User: The target is the Nus factor SuhB from Gammaproteobacteria.

Target sequence: MTEAQRESLCDLIRQAGAHAQALRDAGLQVDKKSRQDFVSQADLAVEQQIKGWLQAHFPQEGFLGEESGFAGDEQTVWVLDPVDGTTNFILGMDYWCISLARVCQGELTLGIIYAPDRDEFFFAGRGEGAYLNGQRLTLREPDPDAVVVGMGRSSRAPASDYAQAIATLLDAGLEYRRFGAGALMLAHVAAGQLHAYYEAHMNSWDALAGMLLIEEAGGKCNAFLANEGLRRGNLVLAGCASVQPRLAALLAK

Starting nanobody: QVQLVESGGGVVQPGRSLRLSCAASGFFKDMFLVGWYRQAPGKQRELVARIFVITGSTNYADSVKGRFTISRDNSKNTMYLQMNSLKPEDTAVYYCAAFDISDGGEFTLHWGQGTQVTVSS

The predicted pose of the binder on its target:
Amino acid sequence: MTEAQRESLCDLIRQAGAHAQALRDAGLQVDKKSRQDFVSQADLAVEQQIKGWLQAHFPQEGFLGEESGFAGDEQTVWVLDPVDGTTNFILGMDYWCISLARVCQGELTLGIIYAPDRDEFFFAGRGEGAYLNGQRLTLREPDPDAVVVGMGRSSRAPASDYAQAIATLLDAGLEYRRFGAGALMLAHVAAGQLHAYYEAHMNSWDALAGMLLIEEAGGKCNAFLANEGLRRGNLVLAGCASVQPRLAALLAK
Amino acid sequence: QVQLVESGGGVVQPGRSLRLSCAASGFFKDMFLVGWYRQAPGKQRELVARIFVITGSTNYADSVKGRFTISRDNSKNTMYLQMNSLKPEDTAVYYCAAFDISDGGEFTLHWGQGTQVTVSS
Repeated sequence: MTEAQRESLCDLIRQAGAHAQALRDAGLQVDKKSRQDFVSQADLAVEQQIKGWLQAHFPQEGFLGEESGFAGDEQTVWVLDPVDGTTNFILGMDYWCISLARVCQGELTLGIIYAPDRDEFFFAGRGEGAYLNGQRLTLREPDPDAVVVGMGRSSRAPASDYAQAIATLLDAGLEYRRFGAGALMLAHVAAGQLHAYYEAHMNSWDALAGMLLIEEAGGKCNAFLANEGLRRGNLVLAGCASVQPRLAALLAK
Repeated sequence: QVQLVESGGGVVQPGRSLRLSCAASGFFKDMFLVGWYRQAPGKQRELVARIFVITGSTNYADSVKGRFTISRDNSKNTMYLQMNSLKPEDTAVYYCAAFDISDGGEFTLHWGQGTQVTVSS
């Protein structure tokens, strides 16, 4: 991927985000009865815009999208969630994002998370570092008595398992947060606003970009791509280097 | 600047058909959303039919489903509303609308001047 292609991709993702915002706002402004339809169309439009650009520039590479599913080559694949945090987006909350990752020969090579309503553009390249709006991210280890863990609930697991995970964290003196957008919460771990993230199962289009951001910022992540994680999803257990193993001992048994 | 001009309105008897046209100075294929709205006397403007251009999806108001069809002809840069089985309740001013979003995310709503449709015996 050339530097010019990288810049063009980042510009496209910003444009797609702005288009999603405008479609949501048009639904509120012009046709309140159809707000859900405008939000659904924004989701599809973002995917079609980004997929179309990727197909034009990388016609031999595969695509895995939340909306359109898997197509093309499995050795080099782009993985997209066009709107992570759809409930937040529908409600008009600012905590949602676009999540894009690239996997090449089983290795996660690029991750982008863009939160348009927050003006937060996260970028990571393998061996290139992690960045928020061009500023390098470097994780600092938290006070062990002041750890905050981001959490998401997997629809694949019983609600009681999620409740037990919360109880386990609280009993160990850890705090938790649940903001309703797993990819953006992972990015906020990379930015140091949260110290770790746990979700019993995430799909690859929500997990991969944020996990690369955490690794390139100096954190630790579980081996998400193991056991066909690209297609099946996997556990997410990611965070600061001192926190991630502690969390694994508490939750993964 | 997009300018929209509606035509094809008129007075018709219940059960008859009309076809509305909307000509644009800009290209409908370059919009995010194009559609038809209507406003009856004393009522708020309401959706009739629209096309989400990027996705190709269409929406119709429940009151017109199965009777009205929205379409467009990109070669003529014209949008149409085919109105069949007209009812007195369809009496309204019909507006063409186009929604444009710039590369920077600025939203611009363009309305036509409207065309009167009157359904009466």

Expert: All structures and binding outcomes here are computed predictions rather than measurements.

User: Binder F52 rests against target F38 and Q41, and binder F107 against target A26. Rate F52->I/F107->D as positive, negative or null for affinity.

Expert: Negative, the predictions say, so the starting design remains the incumbent. The variant has no reliable bound pose. Losing two aromatic rings and placing a charge by a nonpolar alanine may weaken packing, but neither mutation is isolated.

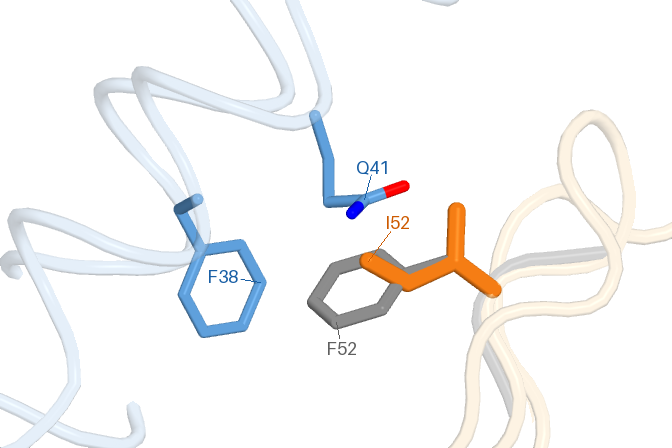
F52->I overlaid on the earlier pose near target F38 and Q41, with the old side chain gray, the new one orange and target residues blue. These views use one predicted model apiece and draw its polar contacts as dashes; the discussion ignores those that don't recur across predictions.

User: Binder F32 touches target H19 and L23, while binder G104 and G105 have no steady contacts. Is F32->I/G104->R/G105->P tighter or looser than the incumbent?

Expert: Looser, as modelled, and its placement is uncertain. Replacing two flexible glycines could restrict the binder's CDR3 loop, though the three effects cannot be separated.

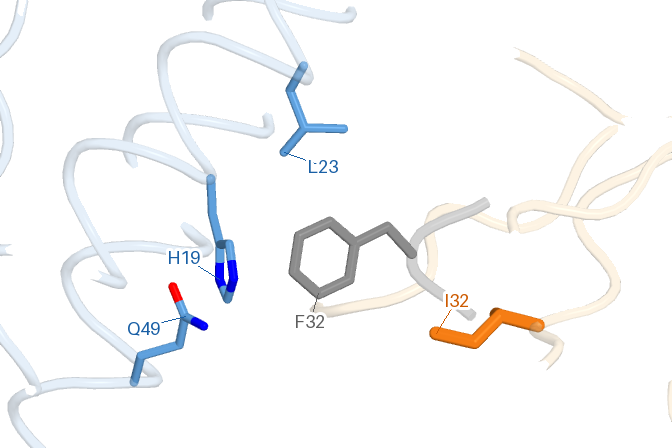
F32->I overlaid on the earlier pose, near target H19, L23 and Q49.

User: Binder F99, in CDR3, lies against target V30. Report the expected outcome of F99->S.

Expert: Binding is expected to be impaired. No dependable pose emerges, and serine is probably too small and polar to cover the valine as the ring does.

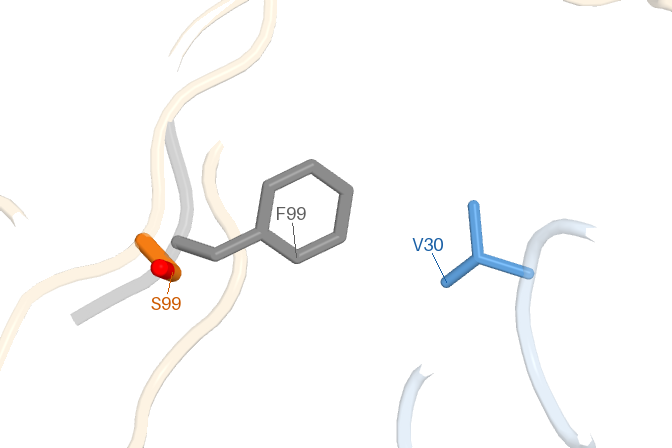
F99->S overlaid on the earlier pose, beside target V30.

User: Binder R50, in CDR2, hydrogen-bonds to target S34, forms a salt bridge with D37 and touches F38. How does R50->F rate?

Expert: Negative for predicted affinity, with no clear binding arrangement. Phenylalanine supplies neither the charge nor the hydrogen bond, which this polar patch plausibly needs.

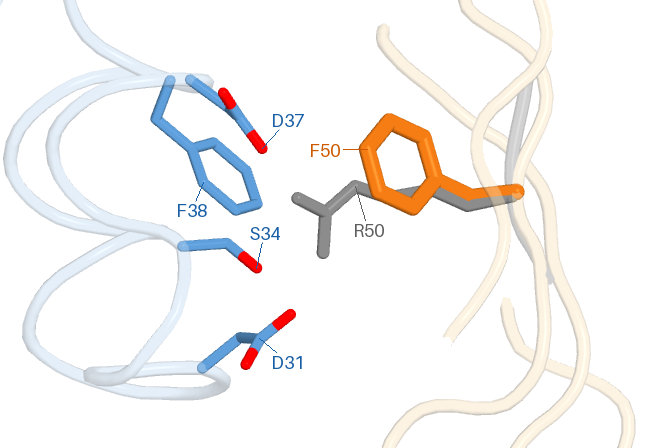
R50->F overlaid on the earlier pose, near target D31, S34, D37 and F38.

User: Back at binder F99, against target V30, does F99->N bind more tightly or more loosely?

Expert: More loosely, by prediction, again without a trustworthy pose. Two smaller polar replacements now fare worse, suggesting that this position needs hydrophobic bulk.

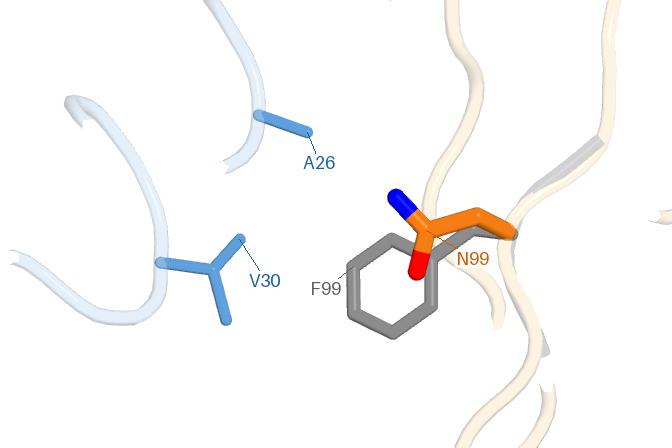
F99->N overlaid on the earlier pose, near target A26 and V30.

User: Binder L33, I101 and F107 touch target F38, A22 and A26, respectively. What is expected of L33->V/I101->P/F107->A?

Expert: Predicted binding is impaired, and the variant cannot be placed with confidence. Three hydrophobic side chains shrink at once, and proline may distort CDR3, so no single mutation takes the blame.

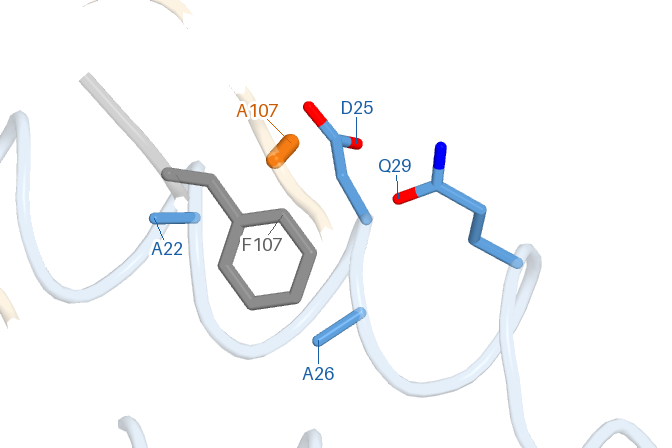
F107->A overlaid on the earlier pose, near target A22, D25, A26 and Q29.

User: Binder F32 touches target H19 and L23, binder S57 hydrogen-bonds to target Q41, and binder F107 meets target A26. Rate F32->I/S57->T/F107->A.

Expert: Positive in the predictions, and this variant becomes the incumbent. Binder I32 sits against target A22 and L23, while binder T57 keeps the Q41 hydrogen bond and adds packing there. Binder A107 meets target A22, and binder I101 gains target A18. Smaller side chains at 32 and 107 may let the loops settle against the helix, but the credit belongs to the set.

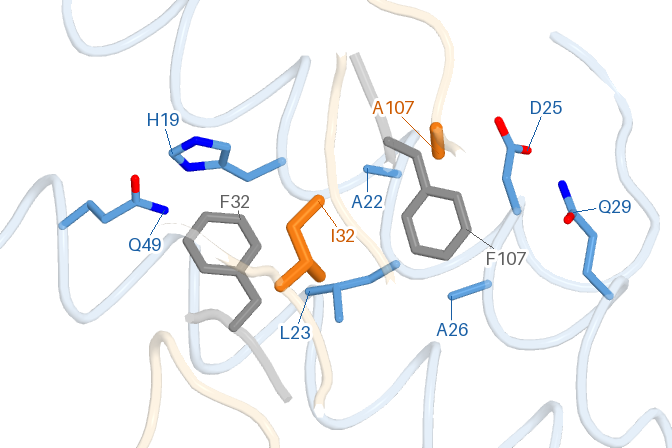
F32->I/F107->A near target H19, A22, L23, D25, A26, Q29 and Q49.

User: Binder L109, in CDR3, rests on target V30. Is L109->Y tighter or looser than the new incumbent?

Expert: Far looser, as computed. The tyrosine only grazes V30. Its larger, rigid ring may fit poorly, though that one contact hardly explains so large a drop.

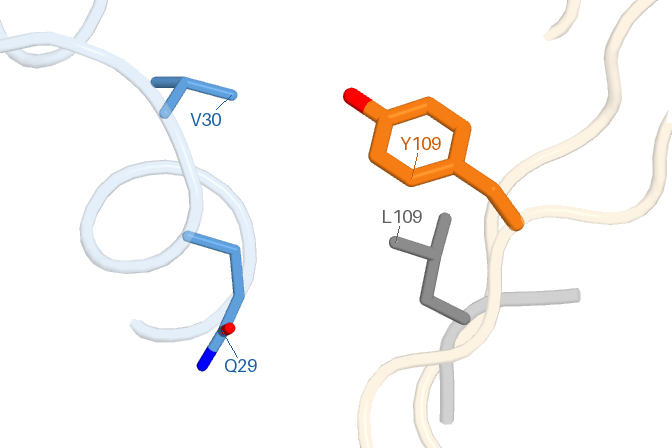
L109->Y near target Q29 and V30.

User: Binder L33, in CDR1, touches target F38, and binder D103, in CDR3, has no steady partner. Report the expected outcome of L33->I/D103->P.

Expert: Predicted binding improves, and both mutations carry forward. Binder I33 touches target L23 as well as F38, while binder P103 still lacks a steady contact. Binder A107 gains packing with target D25 and A26, plus a backbone hydrogen bond to D25. Isoleucine's shape may suit the hydrophobic patch and proline may steady the loop, but their shares are unknown.

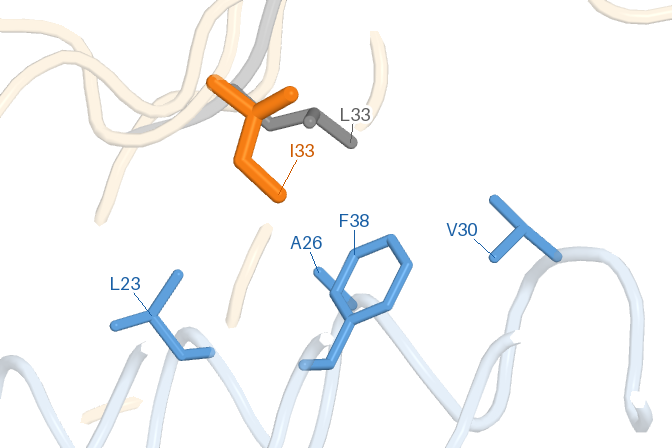
L33->I near target L23, A26, V30 and F38.

User: Binder E106, in CDR3, just brushes target A22 and D25. Is E106->K positive, negative or null?

Expert: Positive for modelled affinity, making this the incumbent. Lysine brushes the same two residues. Elsewhere, binder R50 gains a salt bridge with target D31, and binder A107 loses its packing with target D25. The likely reason is electrostatic: a positive charge replaces a negative one near acidic D25.

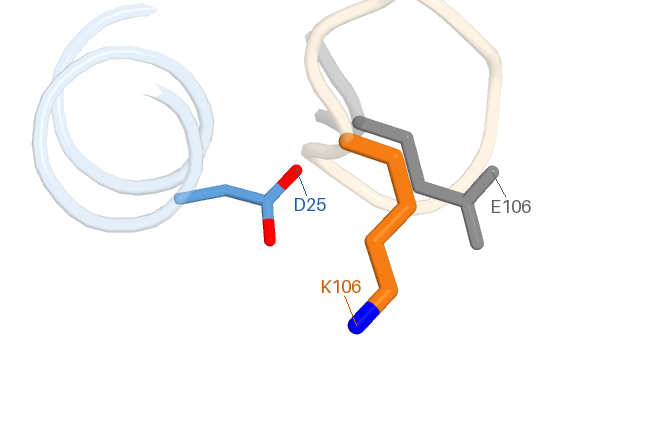
E106->K beside target D25.

User: Binder F99 now touches target A26, Q29 and V30, and binder I101 covers target A18, H19 and A22. Binder A107 meets target A22 and A26, with backbone hydrogen bonds to D25 and Q29. Is F99->Y/I101->L/A107->L tighter or looser?

Expert: It is predicted to be much looser. Binder Y99 keeps only target A26, and binder L101 loses target H19. Binder L107 adds packing with target D25 but loses both hydrogen bonds. Although binder T55 gains target Q48, the R50 bridge to target D31 disappears, as does a backbone hydrogen bond between binder G105 and target A22. The added bulk may push CDR3 off the helix.

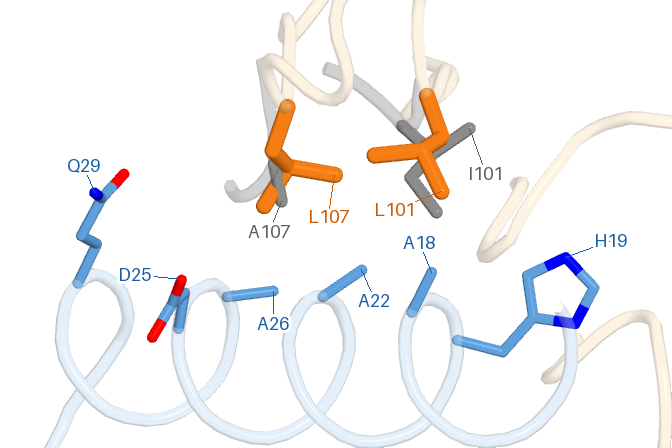
I101->L/A107->L near target A18, H19, A22, D25, A26 and Q29.

User: Binder T57 touches and hydrogen-bonds to target Q41, while binder I101 and A107 hold those same helix contacts. What outcome is expected for T57->A/I101->T/A107->V?

Expert: Computed binding is greatly impaired. Binder A57 only skims target Q41, and binder T101 scarcely reaches target A22. Binder V107 keeps its packing and the bond to target Q29, but loses the one to D25. Binder G105 loses its bond to target A22, though binder R50 gains one to target S34. Weakened contacts in two loops probably add up.

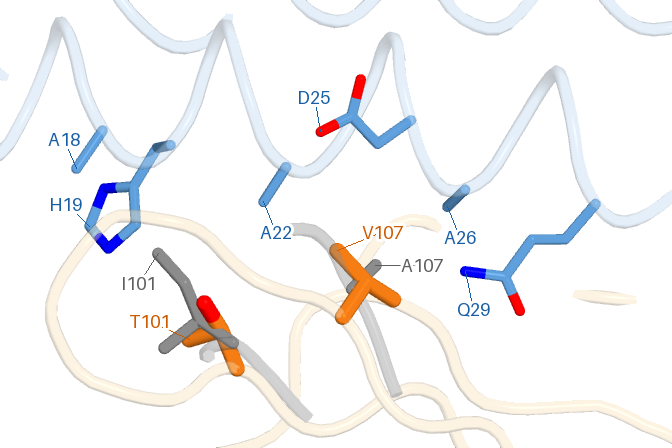
I101->T/A107->V near target A18, H19, A22, D25, A26 and Q29.

User: Binder F99 and I101 lie along the target stretch from A18 to V30, and binder L109 now only grazes target Q29. Rate F99->D/I101->P/L109->V.

Expert: Strongly negative, by prediction, with no reliable pose. Aspartate puts a charge where polar replacements already fare poorly, and proline may bend the loop, though neither effect is isolated.

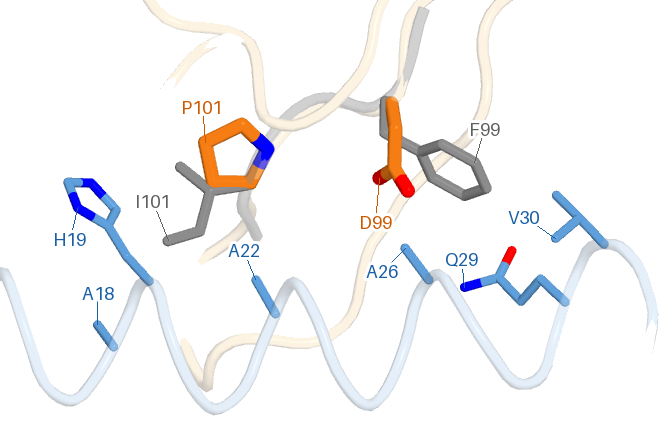
F99->D/I101->P overlaid on the earlier pose, near target A18, H19, A22, A26, Q29 and V30.

User: Binder T57 hydrogen-bonds to target Q41, binder G105 bonds backbone to backbone with target A22, and binder K106 brushes target A22 and D25. Is T57->A/G105->A/K106->R tighter or looser?

Expert: Far looser, as modelled, and its position on the target is unresolved. Arginine preserves the charge, so the lost hydroxyl at 57 or the added methyl at 105 seems a likelier cause, but that is inference.

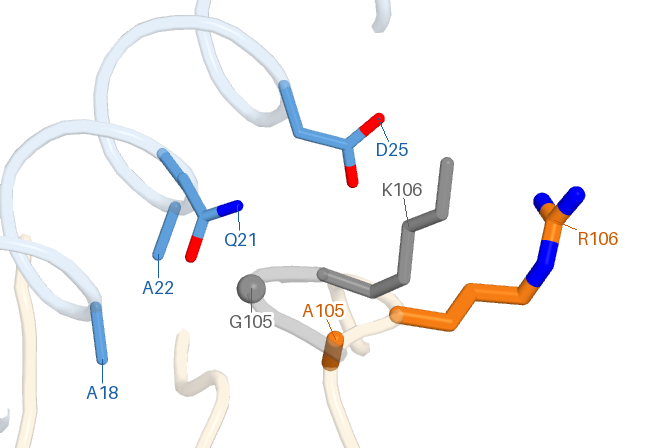
G105->A/K106->R overlaid on the earlier pose, near target A18, Q21, A22 and D25.

User: Binder I33 and F52 both press against target L23 and F38, and F52 also meets target Q41. Report the expected outcome of I33->D/F52->L.

Expert: Binding is expected to be severely impaired, and no convincing pose appears. Burying a charge while removing a ring probably disrupts this hydrophobic cluster.

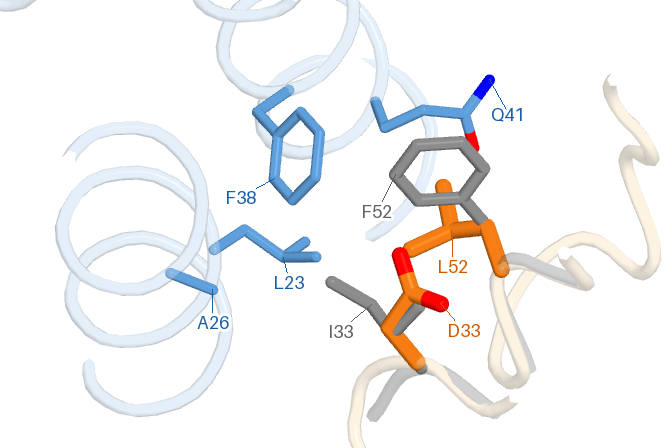
I33->D/F52->L overlaid on the earlier pose, near target L23, A26, F38 and Q41.

User: Binder I101 covers target A18, H19 and A22, and binder G104 lightly touches target Q21. How does I101->Y/G104->F rate?

Expert: Strongly negative for predicted affinity. Binder Y101 keeps target A18 and H19 but loses A22, and binder F104 finds no steady partner. The backbone hydrogen bonds from binder G105 to target A22 and from binder A107 to target D25 vanish. The two rings may keep the loop from lying close to the helix.

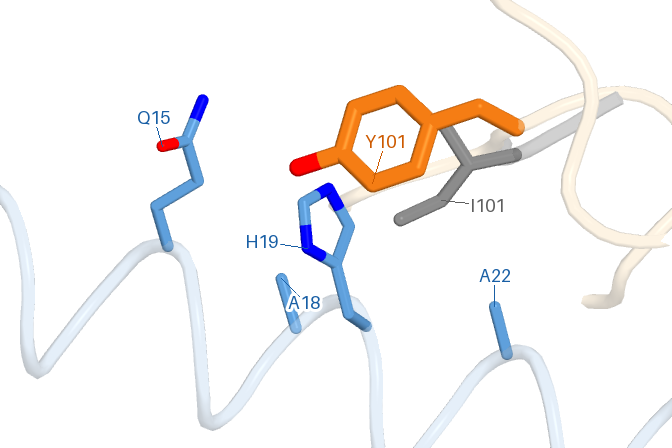
I101->Y near target Q15, A18, H19 and A22.

User: Which design is best overall?

Expert: The incumbent, carrying F32->I/L33->I/S57->T/D103->P/E106->K/F107->A. It is predicted to bind far better than the starting design, and its interface is modelled with confidence.

Final sequence: QVQLVESGGGVVQPGRSLRLSCAASGFFKDMIIVGWYRQAPGKQRELVARIFVITGTTNYADSVKGRFTISRDNSKNTMYLQMNSLKPEDTAVYYCAAFDISPGGKATLHWGQGTQVTVSS

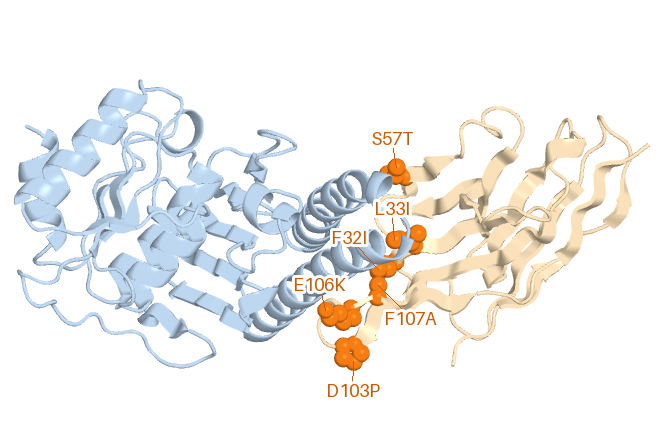
The whole final complex, with the target pale blue, the binder pale orange and side chains that differ from the start as orange spheres.

User: What does this target want from a binder?

Expert: The predictions favor hydrophobic cover over target L23 and F38, supplied by binder I33 and F52, with I32 alongside on target A22 and L23. They also favor polar partners nearby: binder R50 for target D31, and hydroxyl side chains at binder 55 and 57 for target Q41. Binder I54 adds packing with target H19, A45 and Q49, although no variant tests 54 or 55.

In CDR3, they favor a loop lying close along the target's helical surface from A18 to V30. Binder F99 and I101 provide hydrophobic packing, small G105 and A107 make backbone hydrogen bonds, and lysine is preferred to glutamate at 106, near target D25.

Single mutations argue against small polar residues at binder 99, phenylalanine at 50 and tyrosine at 109. Combined mutations suggest, less certainly, avoiding a charge at 33, loss of the ring at 52 or the hydroxyl at 57, replacement of I101, and added bulk that costs CDR3 its backbone hydrogen bonds.